Editing a minibinder against a riboflavin pathway enzyme

The target was diaminohydroxyphosphoribosylaminopyrimidine deaminase / 5-amino-6-(5-phosphoribosylamino)uracil reductase from Pseudomonadota.

Target sequence: MSFRPSRRRDRRMMGRAHSLARLNHGLTGINPSVGCIILDSDGHVVGAGVTGLGGRPHAEEVALDEAGAAARGGTAYVTLEPCRERSQGGKSCSVKLLEAGIARVVCAIDDPHPVANGGIRALRDAGIEVRIGLGQRESRRLYRKFFASLL

Starting minibinder: EADYYDRINSRRFLDFLFKIFIQYYKSYAKEMYKNKSDPDEALDILERLIKKYIDIVELLEEDEED

Predicted structure:
Amino acid sequence: MSFRPSRRRDRRMMGRAHSLARLNHGLTGINPSVGCIILDSDGHVVGAGVTGLGGRPHAEEVALDEAGAAARGGTAYVTLEPCRERSQGGKSCSVKLLEAGIARVVCAIDDPHPVANGGIRALRDAGIEVRIGLGQRESRRLYRKFFASLL
Amino acid sequence: EADYYDRINSRRFLDFLFKIFIQYYKSYAKEMYKNKSDPDEALDILERLIKKYIDIVELLEEDEED
């Protein structure tokens, strides 16, 4: 059985997304430091982002802004489930991914918080392919305090 | 068995990483000046940011060897 390039690519891109997340870890206030990488439909990196210092902007927003129209038909790698809702009435990251035309999302771990969870379901309901669990051990380690805290 | 996409994507990722690091380094320095933070604490945080950046660059070189 030969190695499948898309699985190798997924592992490499998620590892790089985690490296971005680690860059700002501990510097994003109450929000977790998330990493995001976007490939275009040809498999080229066209966007990358990490949660901003102090917790904003979200990694997905940064990466999508960089990718622009090149995100259409692409793949997004995120280290934590994209949020479903925004408390301030702006578009959620899951909605932004959908509107950008992302065809596939690879997510390391779901978010157990009630306000944020459901983003994976929303993406799937919209017809986006979602793979979850790749890099889950690293995200669980990285977000241990965030997941333990509903404070 | 280096993949065409792997080599191009390593370069593209490095370009984004450098842009991200410079942007956040500058933003952090501005906040520290504005808030008149303890200089020793500021240096510790800055050193950690630089270390994290170096670690990412080294991981990219390891990926290239595969």

All structures and binding effects here were computed, and none has been tested experimentally.

The first variant was Asn9Trp + Lys52His. The binder's Asn9 hydrogen-bonded to the backbone of target Gly43 and Val45, and its Lys52 to that of target Arg22 and His25. The pair was predicted to be damaging. No reliable complex emerged, perhaps because neither ring could reproduce those bonds, and the starting design remained the current lead.

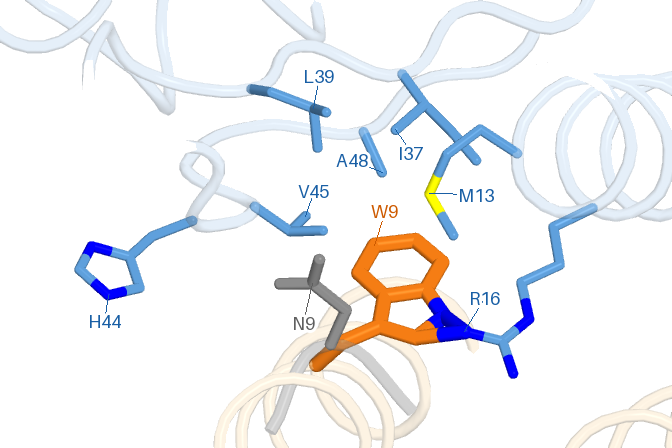
Asn9Trp near target His44 and Val45, with the old side chain gray, the new one orange and target residues blue. The close-ups each come from a single predicted structure, whose polar contacts are dashed; a bond that most other predictions lack is treated as absent in the text.

Leu49Ile + Lys52Thr changed two residues on the binder's second helix, which rested against target Leu27 and Leu23, respectively. This variant was expected to be a weaker binder. Its placement was uncertain, but threonine was probably too short to reach the backbone that lysine had bonded to.

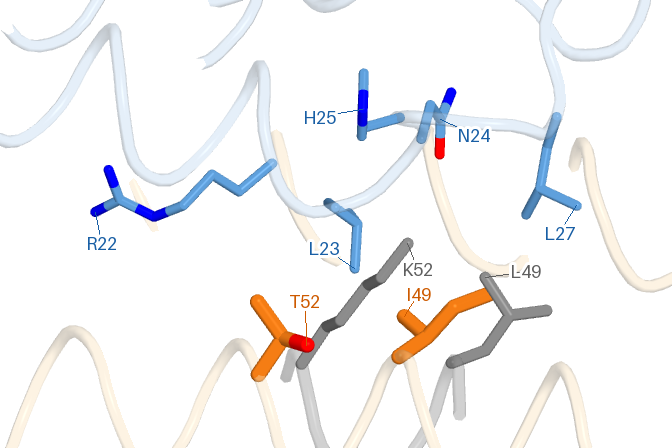
Leu49Ile + Lys52Thr, laid onto the earlier pose, near target Arg22, Leu23, His25 and Leu27.

Arg12Lys + Phe16Trp moved to the first helix, where Arg12 bonded to the target's Val45 backbone and Phe16 covered target Val45 through Ala48 and Glu66. The edits were predicted to be damaging, and left no convincing pose. Lysine offers fewer hydrogen bond donors and tryptophan needs more room, so either could have been responsible.

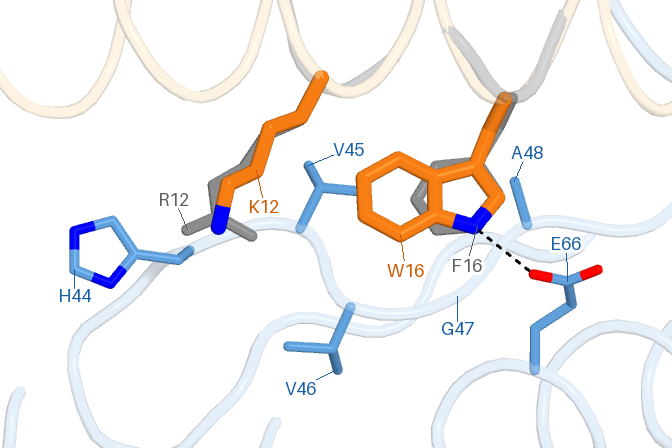
Arg12Lys + Phe16Trp beside target His44 through Ala48 and Glu66.

In Phe13Arg + Ser27Thr, the phenylalanine had nestled against target Arg16, Leu20 and Ile37, while the serine had no lasting contact. A weaker binder was expected. The binding mode was unresolved, plausibly because a positive charge suited neither the greasy patch nor the target arginine beside it.

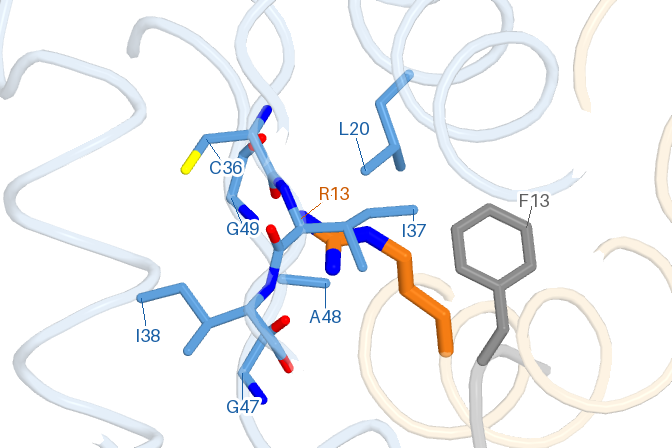
Phe13Arg, laid onto the earlier pose, near target Leu20, Ile37 and Ala48.

Asn9Phe + Asp66Ser replaced the asparagine bonded to target Gly43 and Val45, along with the binder's last residue, which had no steady partner. The combination was predicted to be damaging and gave no dependable structure. As with tryptophan, losing the small amide's backbone bonds was a likely cause.

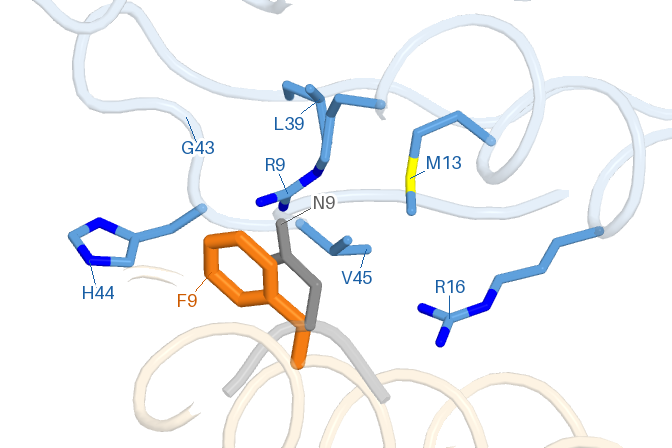
Asn9Phe near target Gly43, His44 and Val45.

Ile56Lys + Asp66Ile altered a contact with target Ser19 and, again, the free end of the binder. It was expected to be a weaker binder. The model could not place it with confidence, though a lysine may have been unwelcome on this arginine-rich target helix.

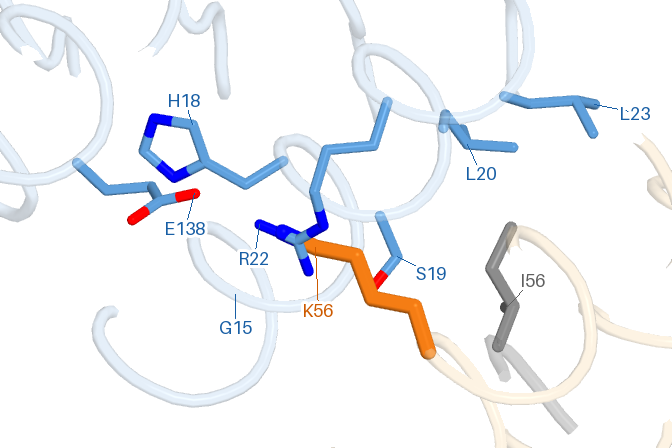
Ile56Lys, laid onto the earlier pose, near target Ser19, Arg22 and Leu23.

Phe13Asp + Asp66Trp paired another change at that end with removal of the ring against target Arg16, Leu20 and Ile37. The prediction was that this would be damaging, and no clear pose formed. Aspartate might complement an arginine, but would be a poor cover for leucine and isoleucine.

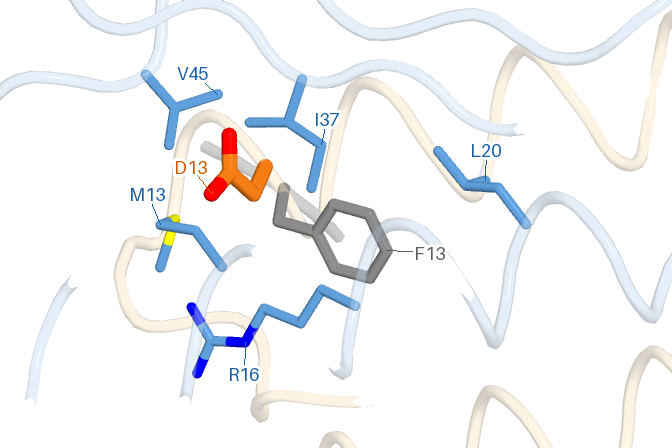
Phe13Asp, laid onto the earlier pose, near target Arg16, Leu20 and Ile37.

Asp3Asn + Lys19Pro changed an aspartate with no steady target contact and a lysine that formed a salt bridge with target Glu66. The result was expected to be a weaker binder, with no trustworthy pose. Proline removes the charge and tends to disrupt a helix, making it the likelier culprit.

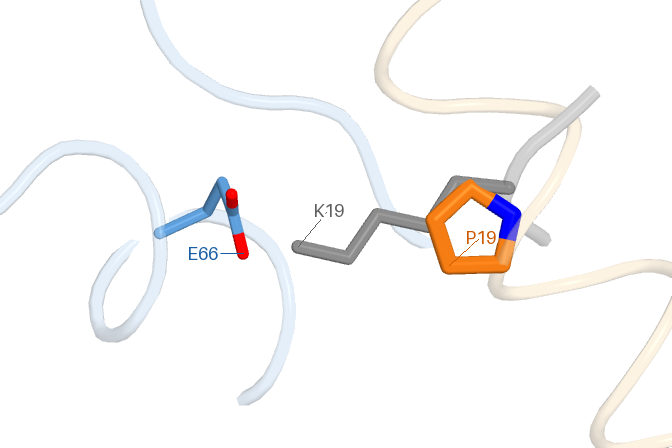
Lys19Pro opposite target Glu66.

Glu1Ser + Lys52Arg edited the binder's first residue, which had no regular partner, and the lysine bonded to target Arg22 and His25. This variant was expected to be a much stronger binder and became the current lead. Arg52 kept those backbone bonds and also bonded to that of target Leu23, although binder Tyr24 lost touch with target Asn24. Ser1 stayed off the interface, so the gain probably came from arginine's broad guanidinium group, which can serve several carbonyls at once.

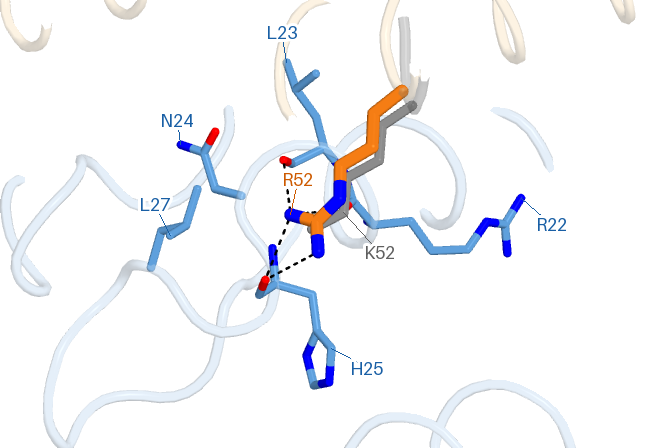
Lys52Arg beside target Arg22, Leu23 and His25.

On this new lead, Phe13Gln + Lys19Arg changed the residues facing the target's Leu20 and Ile37 patch and its Glu66. It was predicted to be severely damaging, and the complex was poorly defined. Arginine could in principle keep the salt bridge, so suspicion fell on another polar replacement for Phe13.

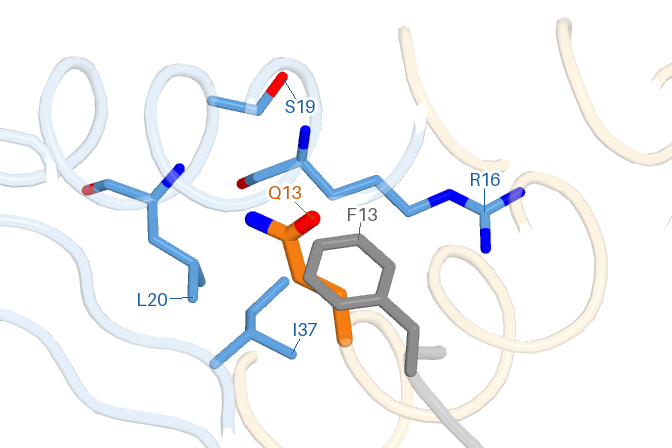
Phe13Gln, laid onto the earlier pose, near target Arg16, Leu20 and Ile37.

Phe16Leu + Leu49Phe shrank the side chain over target Val45 through Ala48 and enlarged the one against target Leu27. The exchange was predicted to be tolerated, with about no change, and was not kept. Leu16 let go of target Val45 and Val46 but held Gly47, Ala48 and Glu66, while Phe49 reached target Leu23 as well as Leu27. The effects may have been small or may have offset each other.

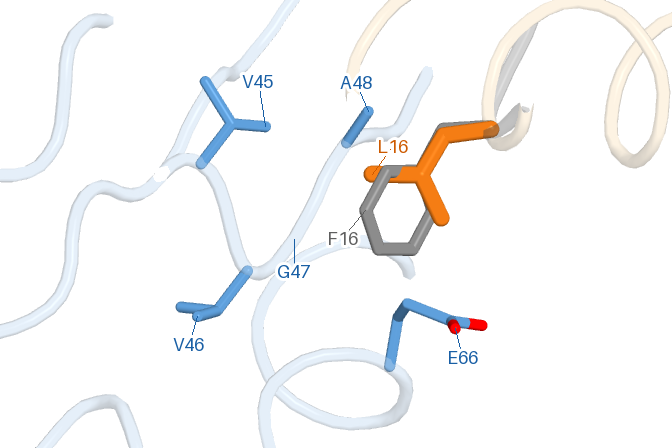
Phe16Leu over target Val45 through Ala48 and Glu66.

Ser10Ala + Tyr33Lys removed a hydroxyl bonded to target Arg16 and a tyrosine with no steady target contact. A much weaker binder was expected, and its position could not be settled. Alanine cannot make that bond, though losing the tyrosine might also have disturbed the binder's own fold.

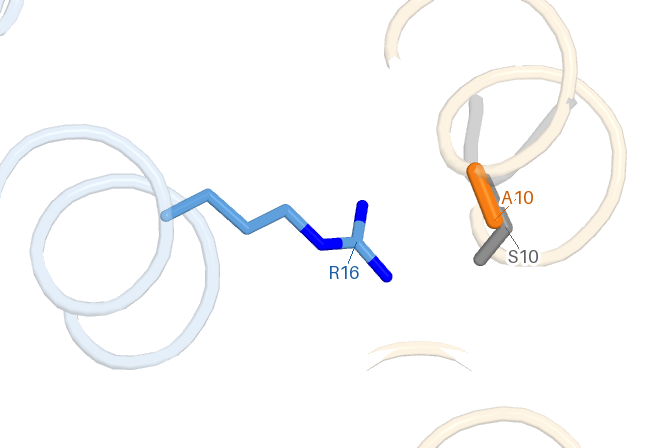
Ser10Ala next to target Arg16.

In Tyr5Phe + Ile56Tyr, the old tyrosine had leaned on target Arg9 and His44, and the isoleucine on target Ser19. Together the edits were predicted to be highly damaging. No reliable pose was available to explain why, but a large ring at position 56 may have crowded the target helix.

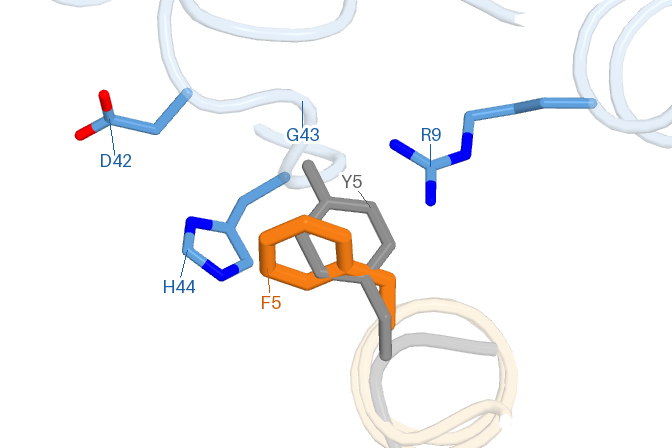
Tyr5Phe near target Arg9, Asp42, Gly43 and His44.

Phe16Leu + Ile56Leu put leucines at the sites facing target Val45 through Ala48 and target Ser19. This was expected to be a far weaker binder. Leu16 again gave up target Val45 and Val46, while Leu56 added target Leu23 and binder Leu49 picked up target Leu53. These contacts did not explain the drop, but the earlier neutral result with Leu16 cast suspicion on Ile56Leu.

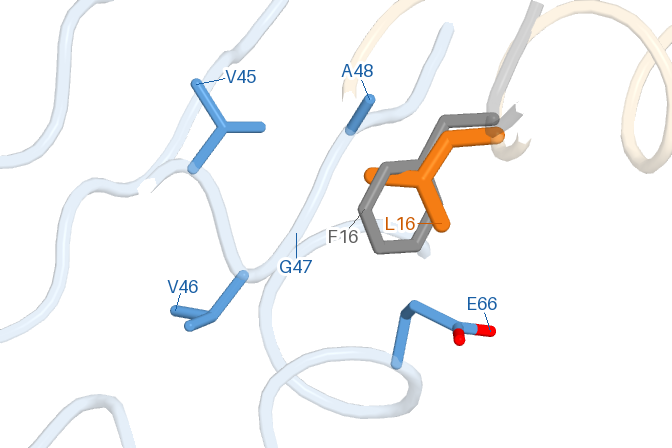
Phe16Leu facing target Val45 through Ala48 and Glu66.

Tyr5Phe + Leu49Val trimmed the residue against target Arg9 and His44 and the one against target Leu27. The pair was predicted to be advantageous and became the current lead. Phe5 added target Gly43, while Val49 only grazed target Leu23 and Leu27. Elsewhere, binder Lys19 settled against target Glu66, and binder Tyr25 bonded to target Asn24 and met Leu53. The smaller side chains may have let the helices seat better, though neither edit could be credited alone. The result also suggested that Ile56Tyr had been the problem in the earlier Phe5 variant.

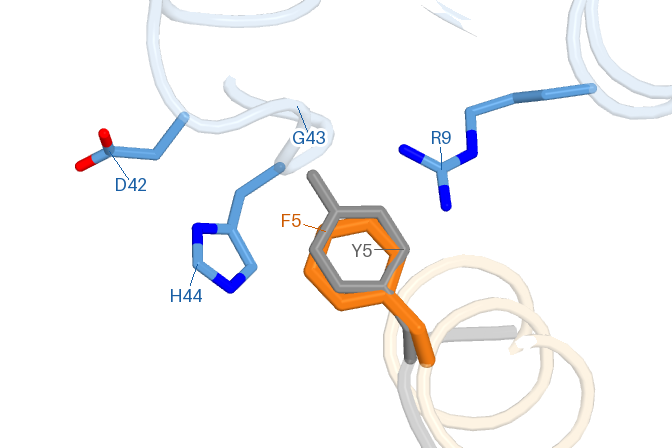
Tyr5Phe beside target Arg9, Gly43 and His44.

Ile8Val + Phe13Glu changed a residue that just brushed target His44 and the ring on target Arg16, Leu20 and Ile37. It was predicted to be very damaging and yielded no credible pose. Like the other polar substitutions at position 13, glutamate probably left the hydrophobic patch poorly matched.

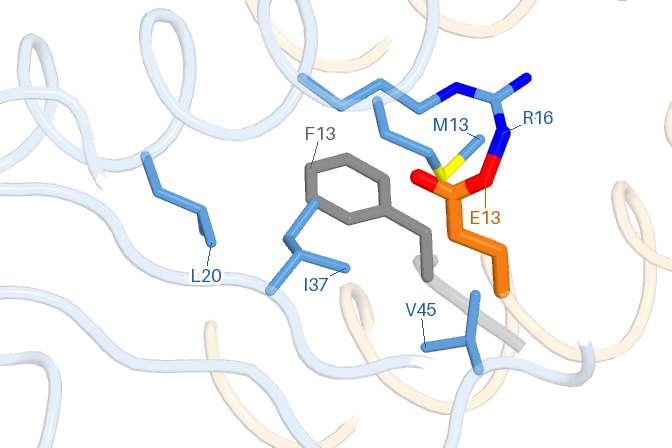
Phe13Glu, laid onto the earlier pose, near target Arg16, Leu20 and Ile37.

Arg48Tyr + Arg52Lys replaced one arginine that skimmed target Leu27 and another that bonded to the backbone of target Arg22, Leu23 and His25. The variant was expected to be a much weaker binder, with an uncertain placement. That fitted a preference for arginine at position 52, although Tyr48 could have contributed.

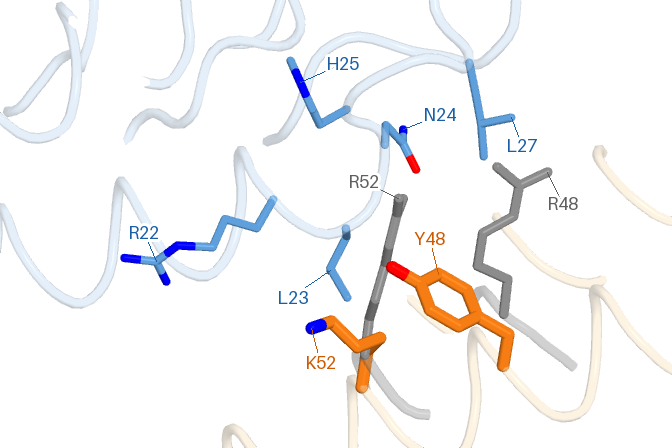
Arg48Tyr + Arg52Lys near target Arg22, Leu23, His25 and Leu27.

Phe16Leu + Leu60Val shortened the residue over target Val45 through Ala48 and a leucine that by then hardly reached target Arg16. A stronger binder was expected, and this became the current lead. Leu16 made the same reduced contacts as before, but Val60 sat against target Arg16, and binder Asp63 regained salt bridges with target Arg12 and Arg16. Since Leu16 had brought no gain in its other pairings, the compact valine may have helped by letting this end of the helix approach the arginines.

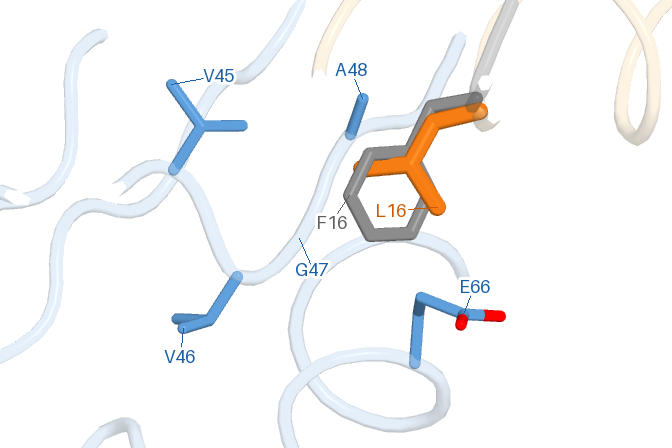
Phe16Leu against target Gly47, Ala48 and Glu66.

Ser10Ala + Ile45Gln changed the serine bonded to target Arg16 and an isoleucine resting on target Leu27. The edits were predicted to be damaging. Gln45 still met Leu27, but Ala10 made only slight contact with Arg16. Binder Tyr25 lost target Asn24 and Leu53, and binder Asp63 lost its salt bridge to target Arg12. Both Ala10 variants fared poorly, suggesting that the hydroxyl mattered.

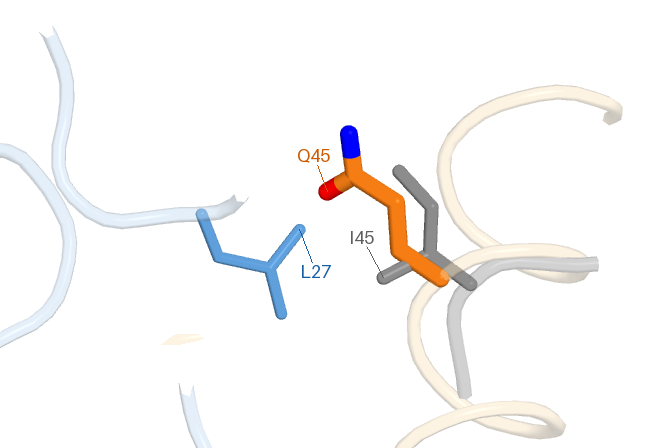
Ile45Gln beside target Leu27.

The best design overall carried Glu1Ser + Tyr5Phe + Phe16Leu + Leu49Val + Lys52Arg + Leu60Val. It had a confidently modeled interface and was expected to be a much stronger binder than the starting design.

Final minibinder: SADYFDRINSRRFLDLLFKIFIQYYKSYAKEMYKNKSDPDEALDILERVIKRYIDIVELVEEDEED

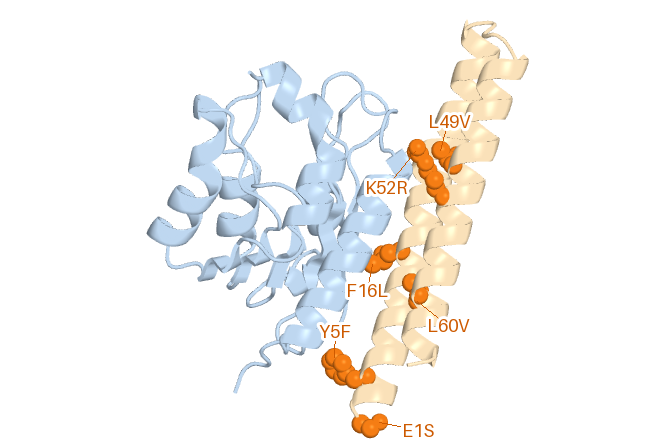
The final complex, with the target pale blue, the binder pale orange and the changed side chains as orange spheres.

For this target, the predictions favored side chains that bond to exposed backbone: arginine at binder position 52 for target Arg22, Leu23 and His25, and Asn9 and Arg12 for the stretch around target Val45. They favored hydrophobic cover from Phe13 over target Leu20 and Ile37, leucine or phenylalanine at 16 over target Gly47 and Ala48, and isoleucine at 56 against target Ser19. Phe5 and compact valines at 49 and 60 also suited the best model.

Around that core, the models paired binder Asp6, Ser10 and Asp63 with the target's arginines, and binder Lys19 with target Glu66. Binder Tyr24, Tyr25 and Tyr28 gathered around target Leu53, though they were never edited. Because edits came in pairs, each preference remains an inference, but the predictions argued against polar or charged residues at 13, aromatic rings at 9, tryptophan at 16, alanine at 10, proline at 19, shorter side chains at 52, and lysine, tyrosine or even leucine at 56.